# Reading a nanobody interface with a bacterial putative pterin-4-alpha-carbinolamine dehydratase

The target dehydratase: MATFTETQINEHLAGLEGWTTDGVAIEKRFEFDDFKAAFDFMATAAPKIDALDHHPEWTNVYNRVDVRLSSHDVGGVTERDLELAGILDRIATAQ

The starting nanobody: QVQLVESGGGLVQSGDSLRLSCTASGRIFSILAMGWYRQAPGKRRELVADIWRDGDTLYADSVKGRFTISRDNTKDTVYLQMNSLKPEDTAVYYCNALLGYFGRQYWGKGTQVTVSS

This is the structural model for those sequences.
Amino acid sequence: MATFTETQINEHLAGLEGWTTDGVAIEKRFEFDDFKAAFDFMATAAPKIDALDHHPEWTNVYNRVDVRLSSHDVGGVTERDLELAGILDRIATAQ
Amino acid sequence: QVQLVESGGGLVQSGDSLRLSCTASGRIFSILAMGWYRQAPGKRRELVADIWRDGDTLYADSVKGRFTISRDNTKDTVYLQMNSLKPEDTAVYYCNALLGYFGRQYWGKGTQVTVSS
Repeated sequence: MATFTETQINEHLAGLEGWTTDGVAIEKRFEFDDFKAAFDFMATAAPKIDALDHHPEWTNVYNRVDVRLSSHDVGGVTERDLELAGILDRIATAQ
Repeated sequence: QVQLVESGGGLVQSGDSLRLSCTASGRIFSILAMGWYRQAPGKRRELVADIWRDGDTLYADSVKGRFTISRDNTKDTVYLQMNSLKPEDTAVYYCNALLGYFGRQYWGKGTQVTVSS
């Protein structure tokens, strides 16, 4: 699985909302109304993440979930990271 | 390129039912989820119901018990059965599909649902 260049990543991110890149990962901060909504987002996402077998680095503080996606086995961003970004975006919209 | 076509909207009385449908066509490699969103004038677009390839469904609290989402796996079609409609359900209803392909989402053009008291 090939990694994307930073230019390619930015081109793909144009089709997504709120994601940024440092060239080796993509990141997004999700903000919710309260802690319960943030936790529900993570709990709803968990089985989808496990089924994909591609886990994010993420941190929850109160109503925020900071997410970082990268494909560590190849040292960069791949189509799997973008697929997971889409999954997380959709679940977040439901909260 | 994926296209989503909604149908089934209309004008109904409070307490009536409607059934929306949405069919995906085009170059479809993988659909992870299909769902319905709605937008009333002056409000943000909100999720109504979602159905995932693994069978999971999600509903907005405001429609639980009244609306049912389902899909026909053989036709790339999703349905929204809307029972006990209320004036508050008045909105443009949009179909949305999440593909596995680079996390892309596709939107339909929307179908108007109007519920009079």

The site is mostly helical, running along target residues Glu79 to Ala94, with Phe4, His12, Leu16 and Lys48 alongside. In the starting nanobody, CDR2 meets target Lys48, CDR3 reaches toward target His12, and both loops contact target Arg90. Numbering is sequential along each chain and follows no antibody scheme.

All structures and binding effects here are computed, with nothing measured experimentally. Each variant is built on and compared with the best design so far, called the reference.

## Ala33Asp, Trp52Phe and Gln105Glu

Binder Ala33 rests against target Arg90, which Gln105 only grazes, while Trp52 lies against target Lys48, Ile87, Arg90 and Ile91. Predicted affinity falls sharply, and no reliable pose emerges. A smaller ring or a poorly accommodated acid could be responsible, but the effects cannot be separated.

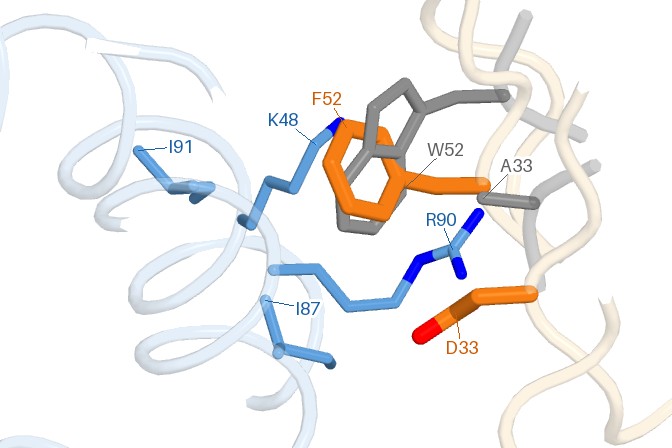
Trp52Phe and Ala33Asp near target Lys48, Ile87, Arg90 and Ile91, with old side chains gray, new ones orange and target residues blue. Only one of the repeated predictions is pictured each time, with dashes for its possible hydrogen bonds; the text goes by what most predictions agree on, which may be fewer bonds.

## Gly100Ala, Gly103Ala and Gln105Glu

All three original residues make glancing contacts: Gly100 with target Glu83, Gly103 with target Leu16, Leu82, Glu83 and Gly86, and Gln105 with target Arg90. The modelled interface deteriorates.

Ala103 packs against target Leu16 and Glu105 forms a salt bridge with target Arg90, but binder Phe102 loses target Leu82. Replacing flexible glycines may shift the loop enough to outweigh those gains.

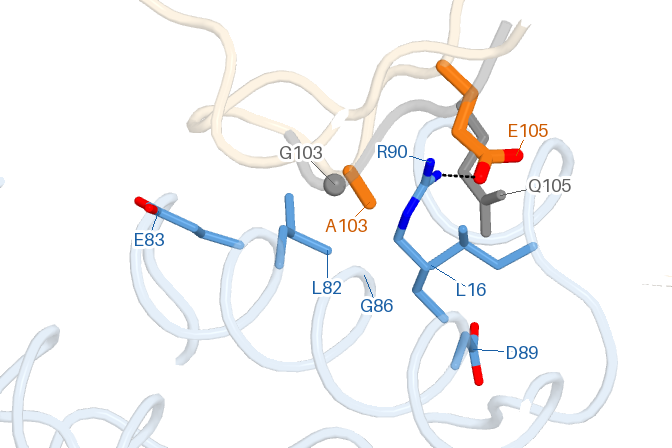
Gly103Ala and Gln105Glu with target Leu16, Leu82, Arg90 and their neighbours.

## Asp56Thr, Gly100Ser and Phe102Tyr

Asp56 pairs with target Lys48, Gly100 brushes target Glu83, and Phe102 sits among target Phe4, His12, Glu79 and Leu82. Predicted affinity rises, and all three substitutions enter the reference.

Thr56 hydrogen-bonds to the lysine, Ser100 packs against target Glu83, and Tyr102 keeps the ring's partners. Closer packing at little cost may explain the gain, though no single substitution can be credited.

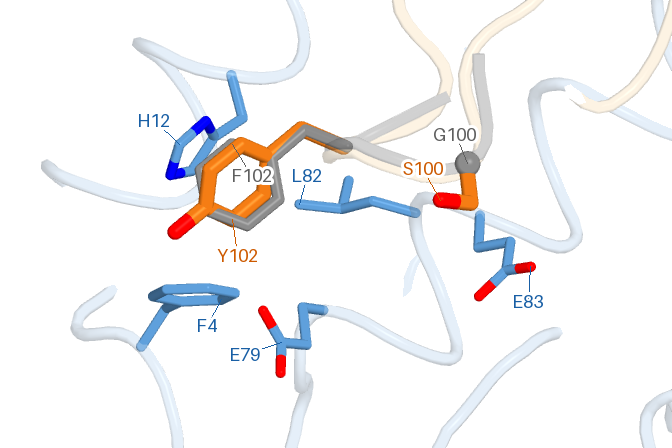
Phe102Tyr and Gly100Ser beside target Phe4, His12, Glu79, Leu82 and Glu83.

## Arg104Gly

Arg104, in CDR3, hydrogen-bonds to target His12. With glycine there, the modelled interface deteriorates badly. Gly104 makes no lasting contact, so the cost probably reflects the missing bond and perhaps a floppier loop.

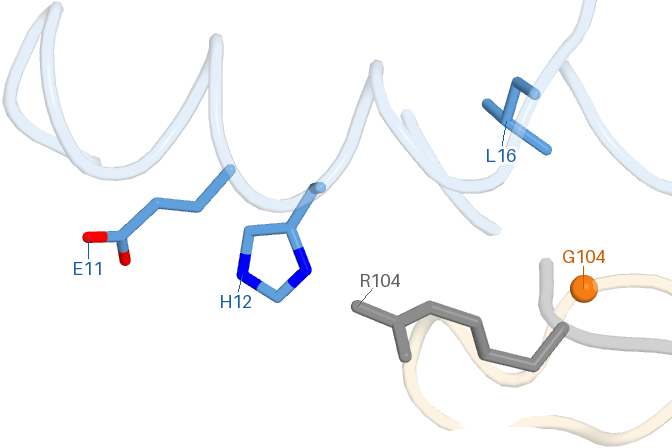
Arg104Gly near target Glu11, His12 and Leu16.

## Asp54Tyr

Asp54, in CDR2, forms a salt bridge with target Lys48. The substitution brings a large fall in predicted affinity and leaves the pose uncertain. A bulky, neutral ring presumably cannot replace the charge pairing.

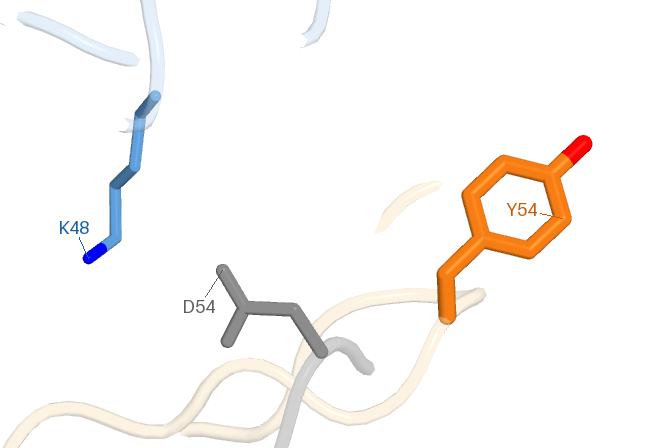
Asp54Tyr beside target Lys48.

## Leu98Lys

Leu98, in CDR3, lies against target Gly86, Ile87 and Arg90. Predicted affinity falls steeply, with no dependable placement of the nanobody. Lysine would put a positive charge on a largely nonpolar patch beside an arginine, which is likely costly.

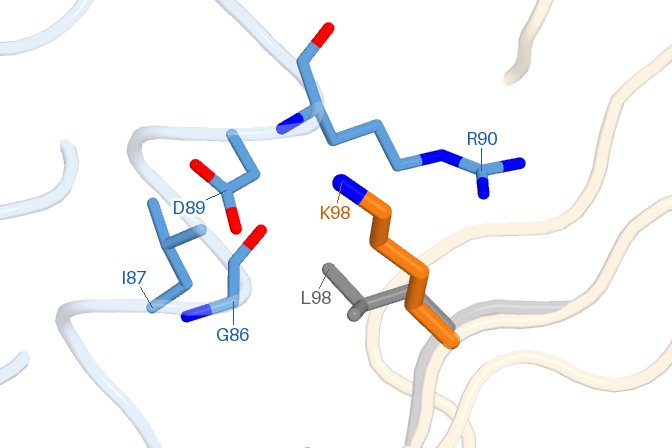
Leu98Lys overlaid on the reference pose, with target Gly86, Ile87, Asp89 and Arg90.

## Leu58Phe

Leu58, in CDR2, contacts target Ala94. The modelled interface improves, making this variant the reference.

Phe58 keeps that contact. Elsewhere, binder Gln105 gains a hydrogen bond to target Arg90, while binder Asp50 stops packing against that arginine. The larger ring may cover the helix end better and subtly reseat the nanobody.

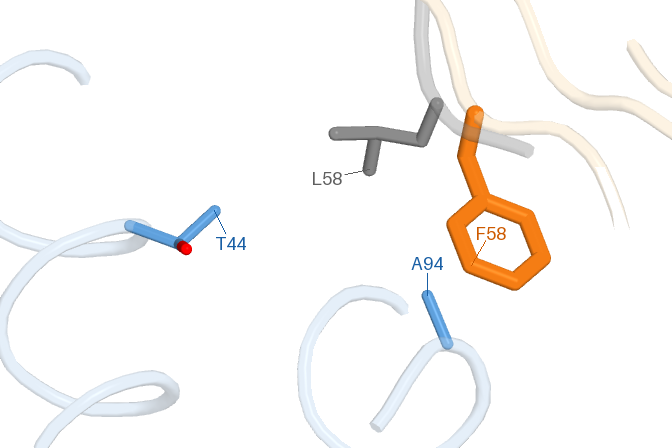
Leu58Phe with target Thr44 and Ala94.

## Gln105Gly

Gln105 now hydrogen-bonds to target Arg90. Removing its side chain makes predicted affinity fall a long way, and no convincing pose remains. The lost bond may contribute, as may extra backbone freedom at the base of CDR3.

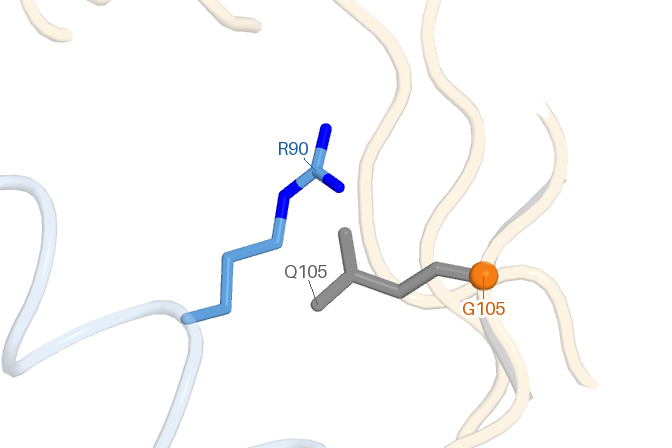
Gln105Gly overlaid on the reference pose, beside target Arg90.

## Thr56Met, Leu98Val and Tyr102Phe

Thr56 bonds to target Lys48, Leu98 covers target Gly86, Ile87 and Arg90, and Tyr102 meets target Phe4, His12, Glu79 and Leu82. The modelled interface deteriorates severely, leaving no trustworthy pose. Methionine lacks threonine's hydroxyl and valine may be too short to reach the helix, but neither effect is isolated.

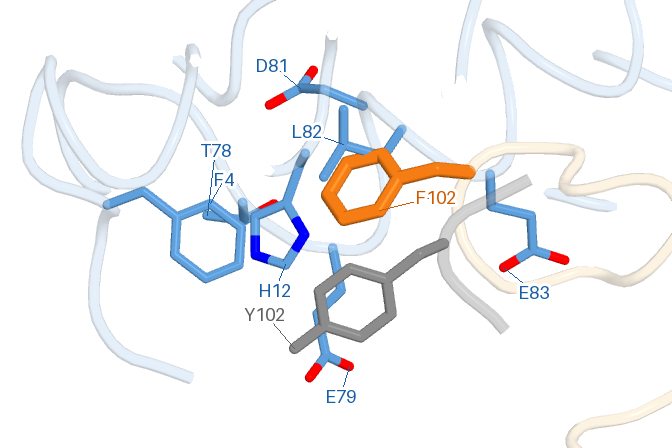
Tyr102Phe overlaid on the reference pose, near target Phe4, His12, Glu79 and Leu82.

## Asp54Leu

The reference retains the salt bridge from Asp54 to target Lys48. Predicted affinity falls heavily with leucine, and the pose is unresolved. Since tyrosine fares similarly, loss of the negative charge is the likeliest shared cause.

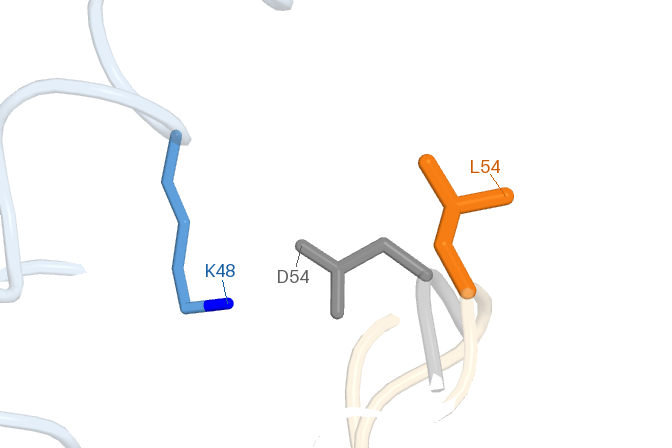
Asp54Leu overlaid on the reference pose, beside target Lys48.

## Phe58Tyr, Tyr102Phe and Gly103Lys

Phe58 touches target Ala94, Tyr102 occupies the patch around target His12, and Gly103 skims target Leu16, Leu82, Glu83 and Gly86. The modelled interface deteriorates greatly, and the nanobody docks differently.

Tyr58 moves onto target Ile87 and Arg90, and Phe102 has no stable partner. Lys103 forms a salt bridge with target Asp40 and contacts target Ala43 and Thr44, hydrogen-bonding to the latter. Possibly lysine cannot fit where glycine sat, though the other substitutions may contribute.

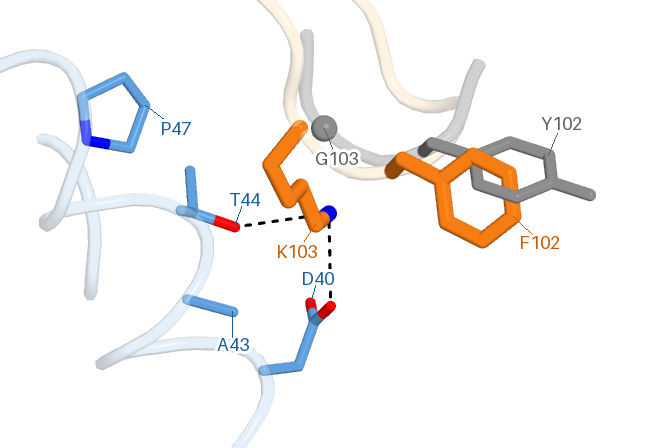
Gly103Lys and Tyr102Phe with target Asp40, Ala43, Thr44 and Pro47, the reference overlaid on the variant's pose.

## Leu98Phe

Leu98 nestles against target Gly86, Ile87 and Arg90. With phenylalanine, predicted affinity falls.

The ring keeps those partners and binder Phe58 gains target Thr44. However, target Arg90 loses its backbone hydrogen bond with binder Asn96 and its bond with binder Gln105, and Ser100 comes off target Glu83. The extra bulk seems to displace its neighbours.

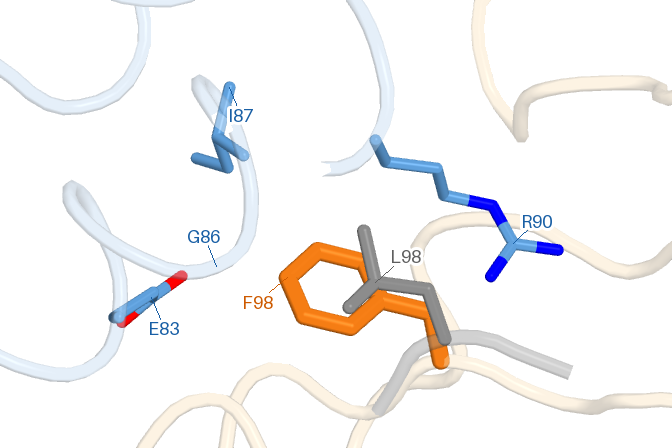
Leu98Phe with target Glu83, Gly86, Ile87 and Arg90.

## Tyr101Glu

Tyr101, in CDR3, has no persistent target contact. Predicted affinity rises, and Glu101 is carried forward. It only grazes target Glu79, another acid, so its contacts do not explain the gain.

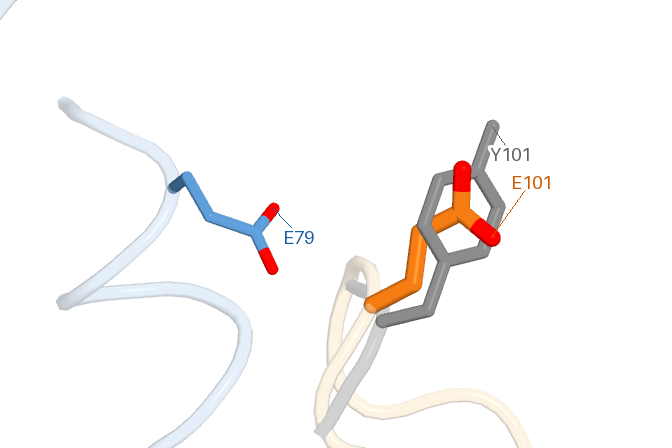
Tyr101Glu near target Glu79.

## Ile28Thr

Ile28, in CDR1, has no persistent target contact. Predicted affinity is essentially unchanged, so the reference stays. Thr28 also finds no partner, and binder Leu47 loses contact with target Thr93 at no evident cost.

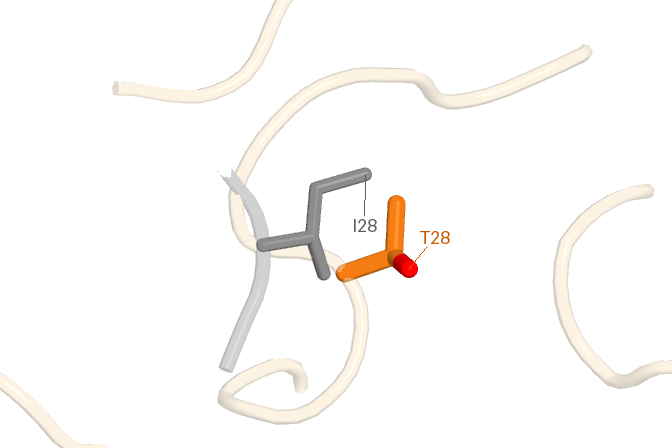
Ile28Thr with the reference overlaid on the variant's pose and no target residue close enough to draw.

## Phe29Ser, Tyr102Phe and Gln105Ser

Phe29 has no regular target partner. Tyr102 now packs against target His12 and Glu79, with a backbone hydrogen bond to the latter, and Gln105 bonds to target Arg90. The modelled interface holds about level, and the substitutions are not kept.

Ser29 remains unengaged, Phe102 contacts target Phe4, His12, Glu79 and Leu82, and Ser105 scarcely reaches target Arg90. Binder Ala33 gains that arginine, while binder Tyr37 and Leu47 lose target Thr93. Gains may offset losses, but neither the tyrosine hydroxyl nor the glutamine's bond appears indispensable.

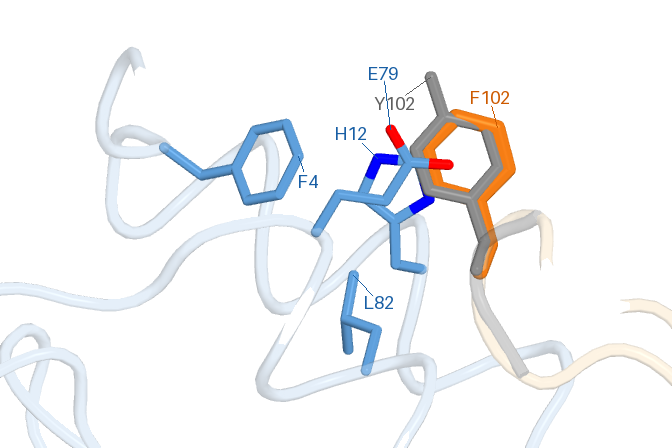
Tyr102Phe among target Phe4, His12, Glu79 and Leu82.

## Tyr102Glu

The Tyr102 ring lies against target His12 and Glu79. This substitution makes the modelled interface deteriorate.

Glu102 hydrogen-bonds to target His12 and packs against it and target Leu82, but sits close to the negative target Glu79. Binder Ala33 again gains target Arg90, and binder Tyr37 and Leu47 lose target Thr93. Repulsion and the missing ring probably outweigh the new bond.

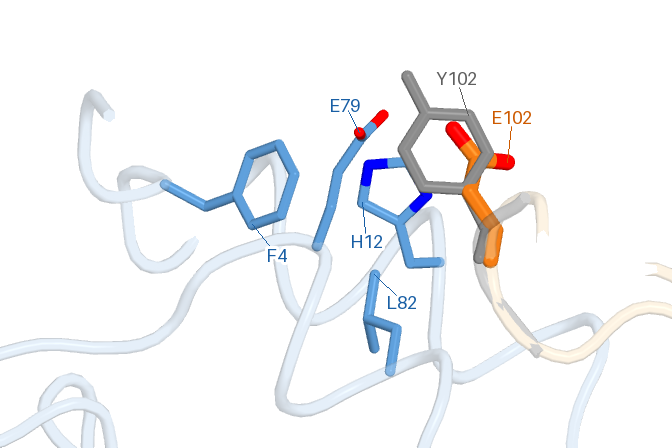
Tyr102Glu among target Phe4, His12, Glu79 and Leu82.

## Trp52Lys

Trp52 spans target Lys48, Ile87, Arg90 and Ile91. Predicted affinity falls drastically, without a credible pose. Lysine likely fails to cover the isoleucines as the broad indole does, while adding positive charge between two basic residues.

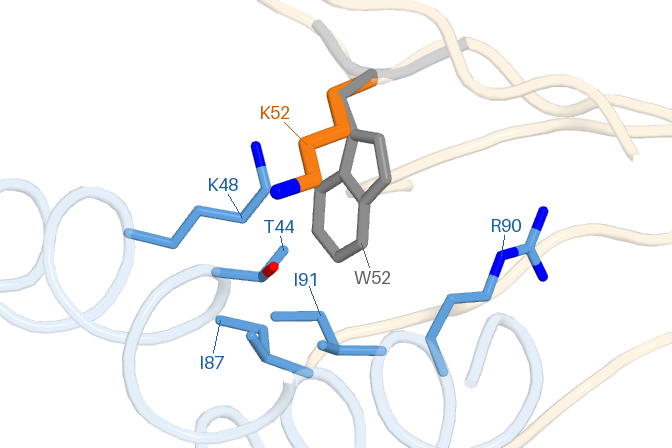
Trp52Lys overlaid on the reference pose, near target Lys48, Ile87, Arg90 and Ile91.

## Asn96His

Asn96 holds target Arg90 through hydrogen bonding that includes the backbone. The modelled interface deteriorates sharply.

His96 merely packs against the arginine, which also loses its bond to binder Gln105, and binder Leu47 leaves target Thr93. The arginine gains a hydrogen bond from binder Tyr37 and packing from binder Asp50, apparently a poor exchange for the network around the compact amide.

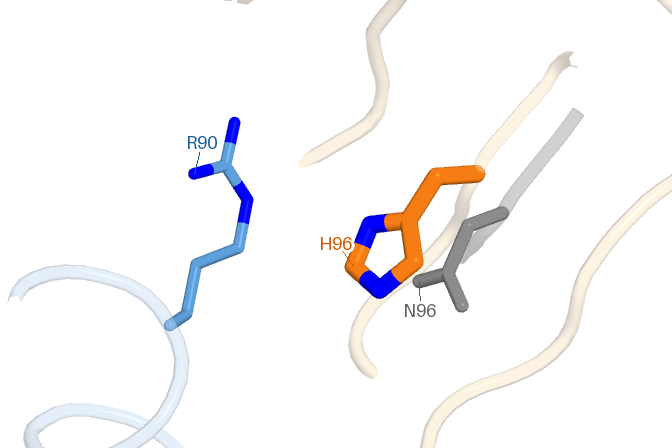
Asn96His beside target Arg90.

## Asn96Asp, Leu98Arg and Tyr102Trp

Asn96 bonds to target Arg90, Leu98 covers target Gly86, Ile87 and Arg90, and Tyr102 meets target His12 and Glu79. Predicted affinity falls far below the reference, and no clear pose forms. Arg98 is a plausible cause, given the result with lysine there, but its effect is not isolated.

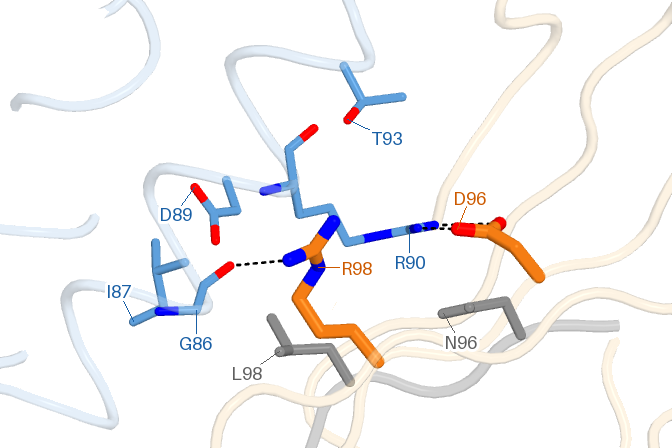
Leu98Arg and Asn96Asp overlaid on the reference pose, near target Gly86, Ile87, Asp89, Arg90 and Thr93.

## What this target wants from a binder

The best design overall: QVQLVESGGGLVQSGDSLRLSCTASGRIFSILAMGWYRQAPGKRRELVADIWRDGTTFYADSVKGRFTISRDNTKDTVYLQMNSLKPEDTAVYYCNALLSEYGRQYWGKGTQVTVSS

It carries Asp56Thr, Leu58Phe, Gly100Ser, Tyr101Glu and Phe102Tyr. Its modelled interface is confidently placed and greatly improved over the start.

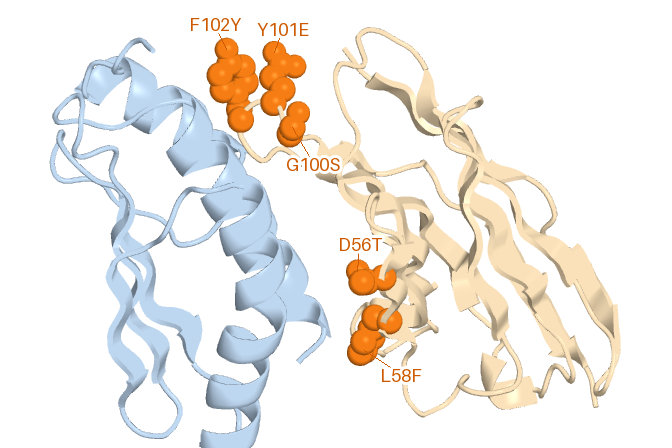
The final complex, with the target pale blue, the binder pale orange and side chains that differ from the start as orange spheres.

The predictions favor a polar network around target Arg90, built from binder Asp50, Asn96 and, less strictly, Gln105. Beside it, they favor fitted hydrophobic cover of target Ile87 by the binder's broad Trp52 and medium-sized Leu98. Target Lys48 is best served by an acid at binder position 54, with Thr56 as a hydrogen-bonding partner. Toward the edges, the models prefer binder Phe58 against target Ala94, and tyrosine or phenylalanine at binder position 102, together with Arg104, against target His12.

On the binder, the predictions disfavor positive charge at 52 or 98, rings at 96 or 98, hydrophobic replacements at 54, glutamate at 102, and glycine at 104 or 105. They give little reward for a new contact that comes at the expense of the existing fit.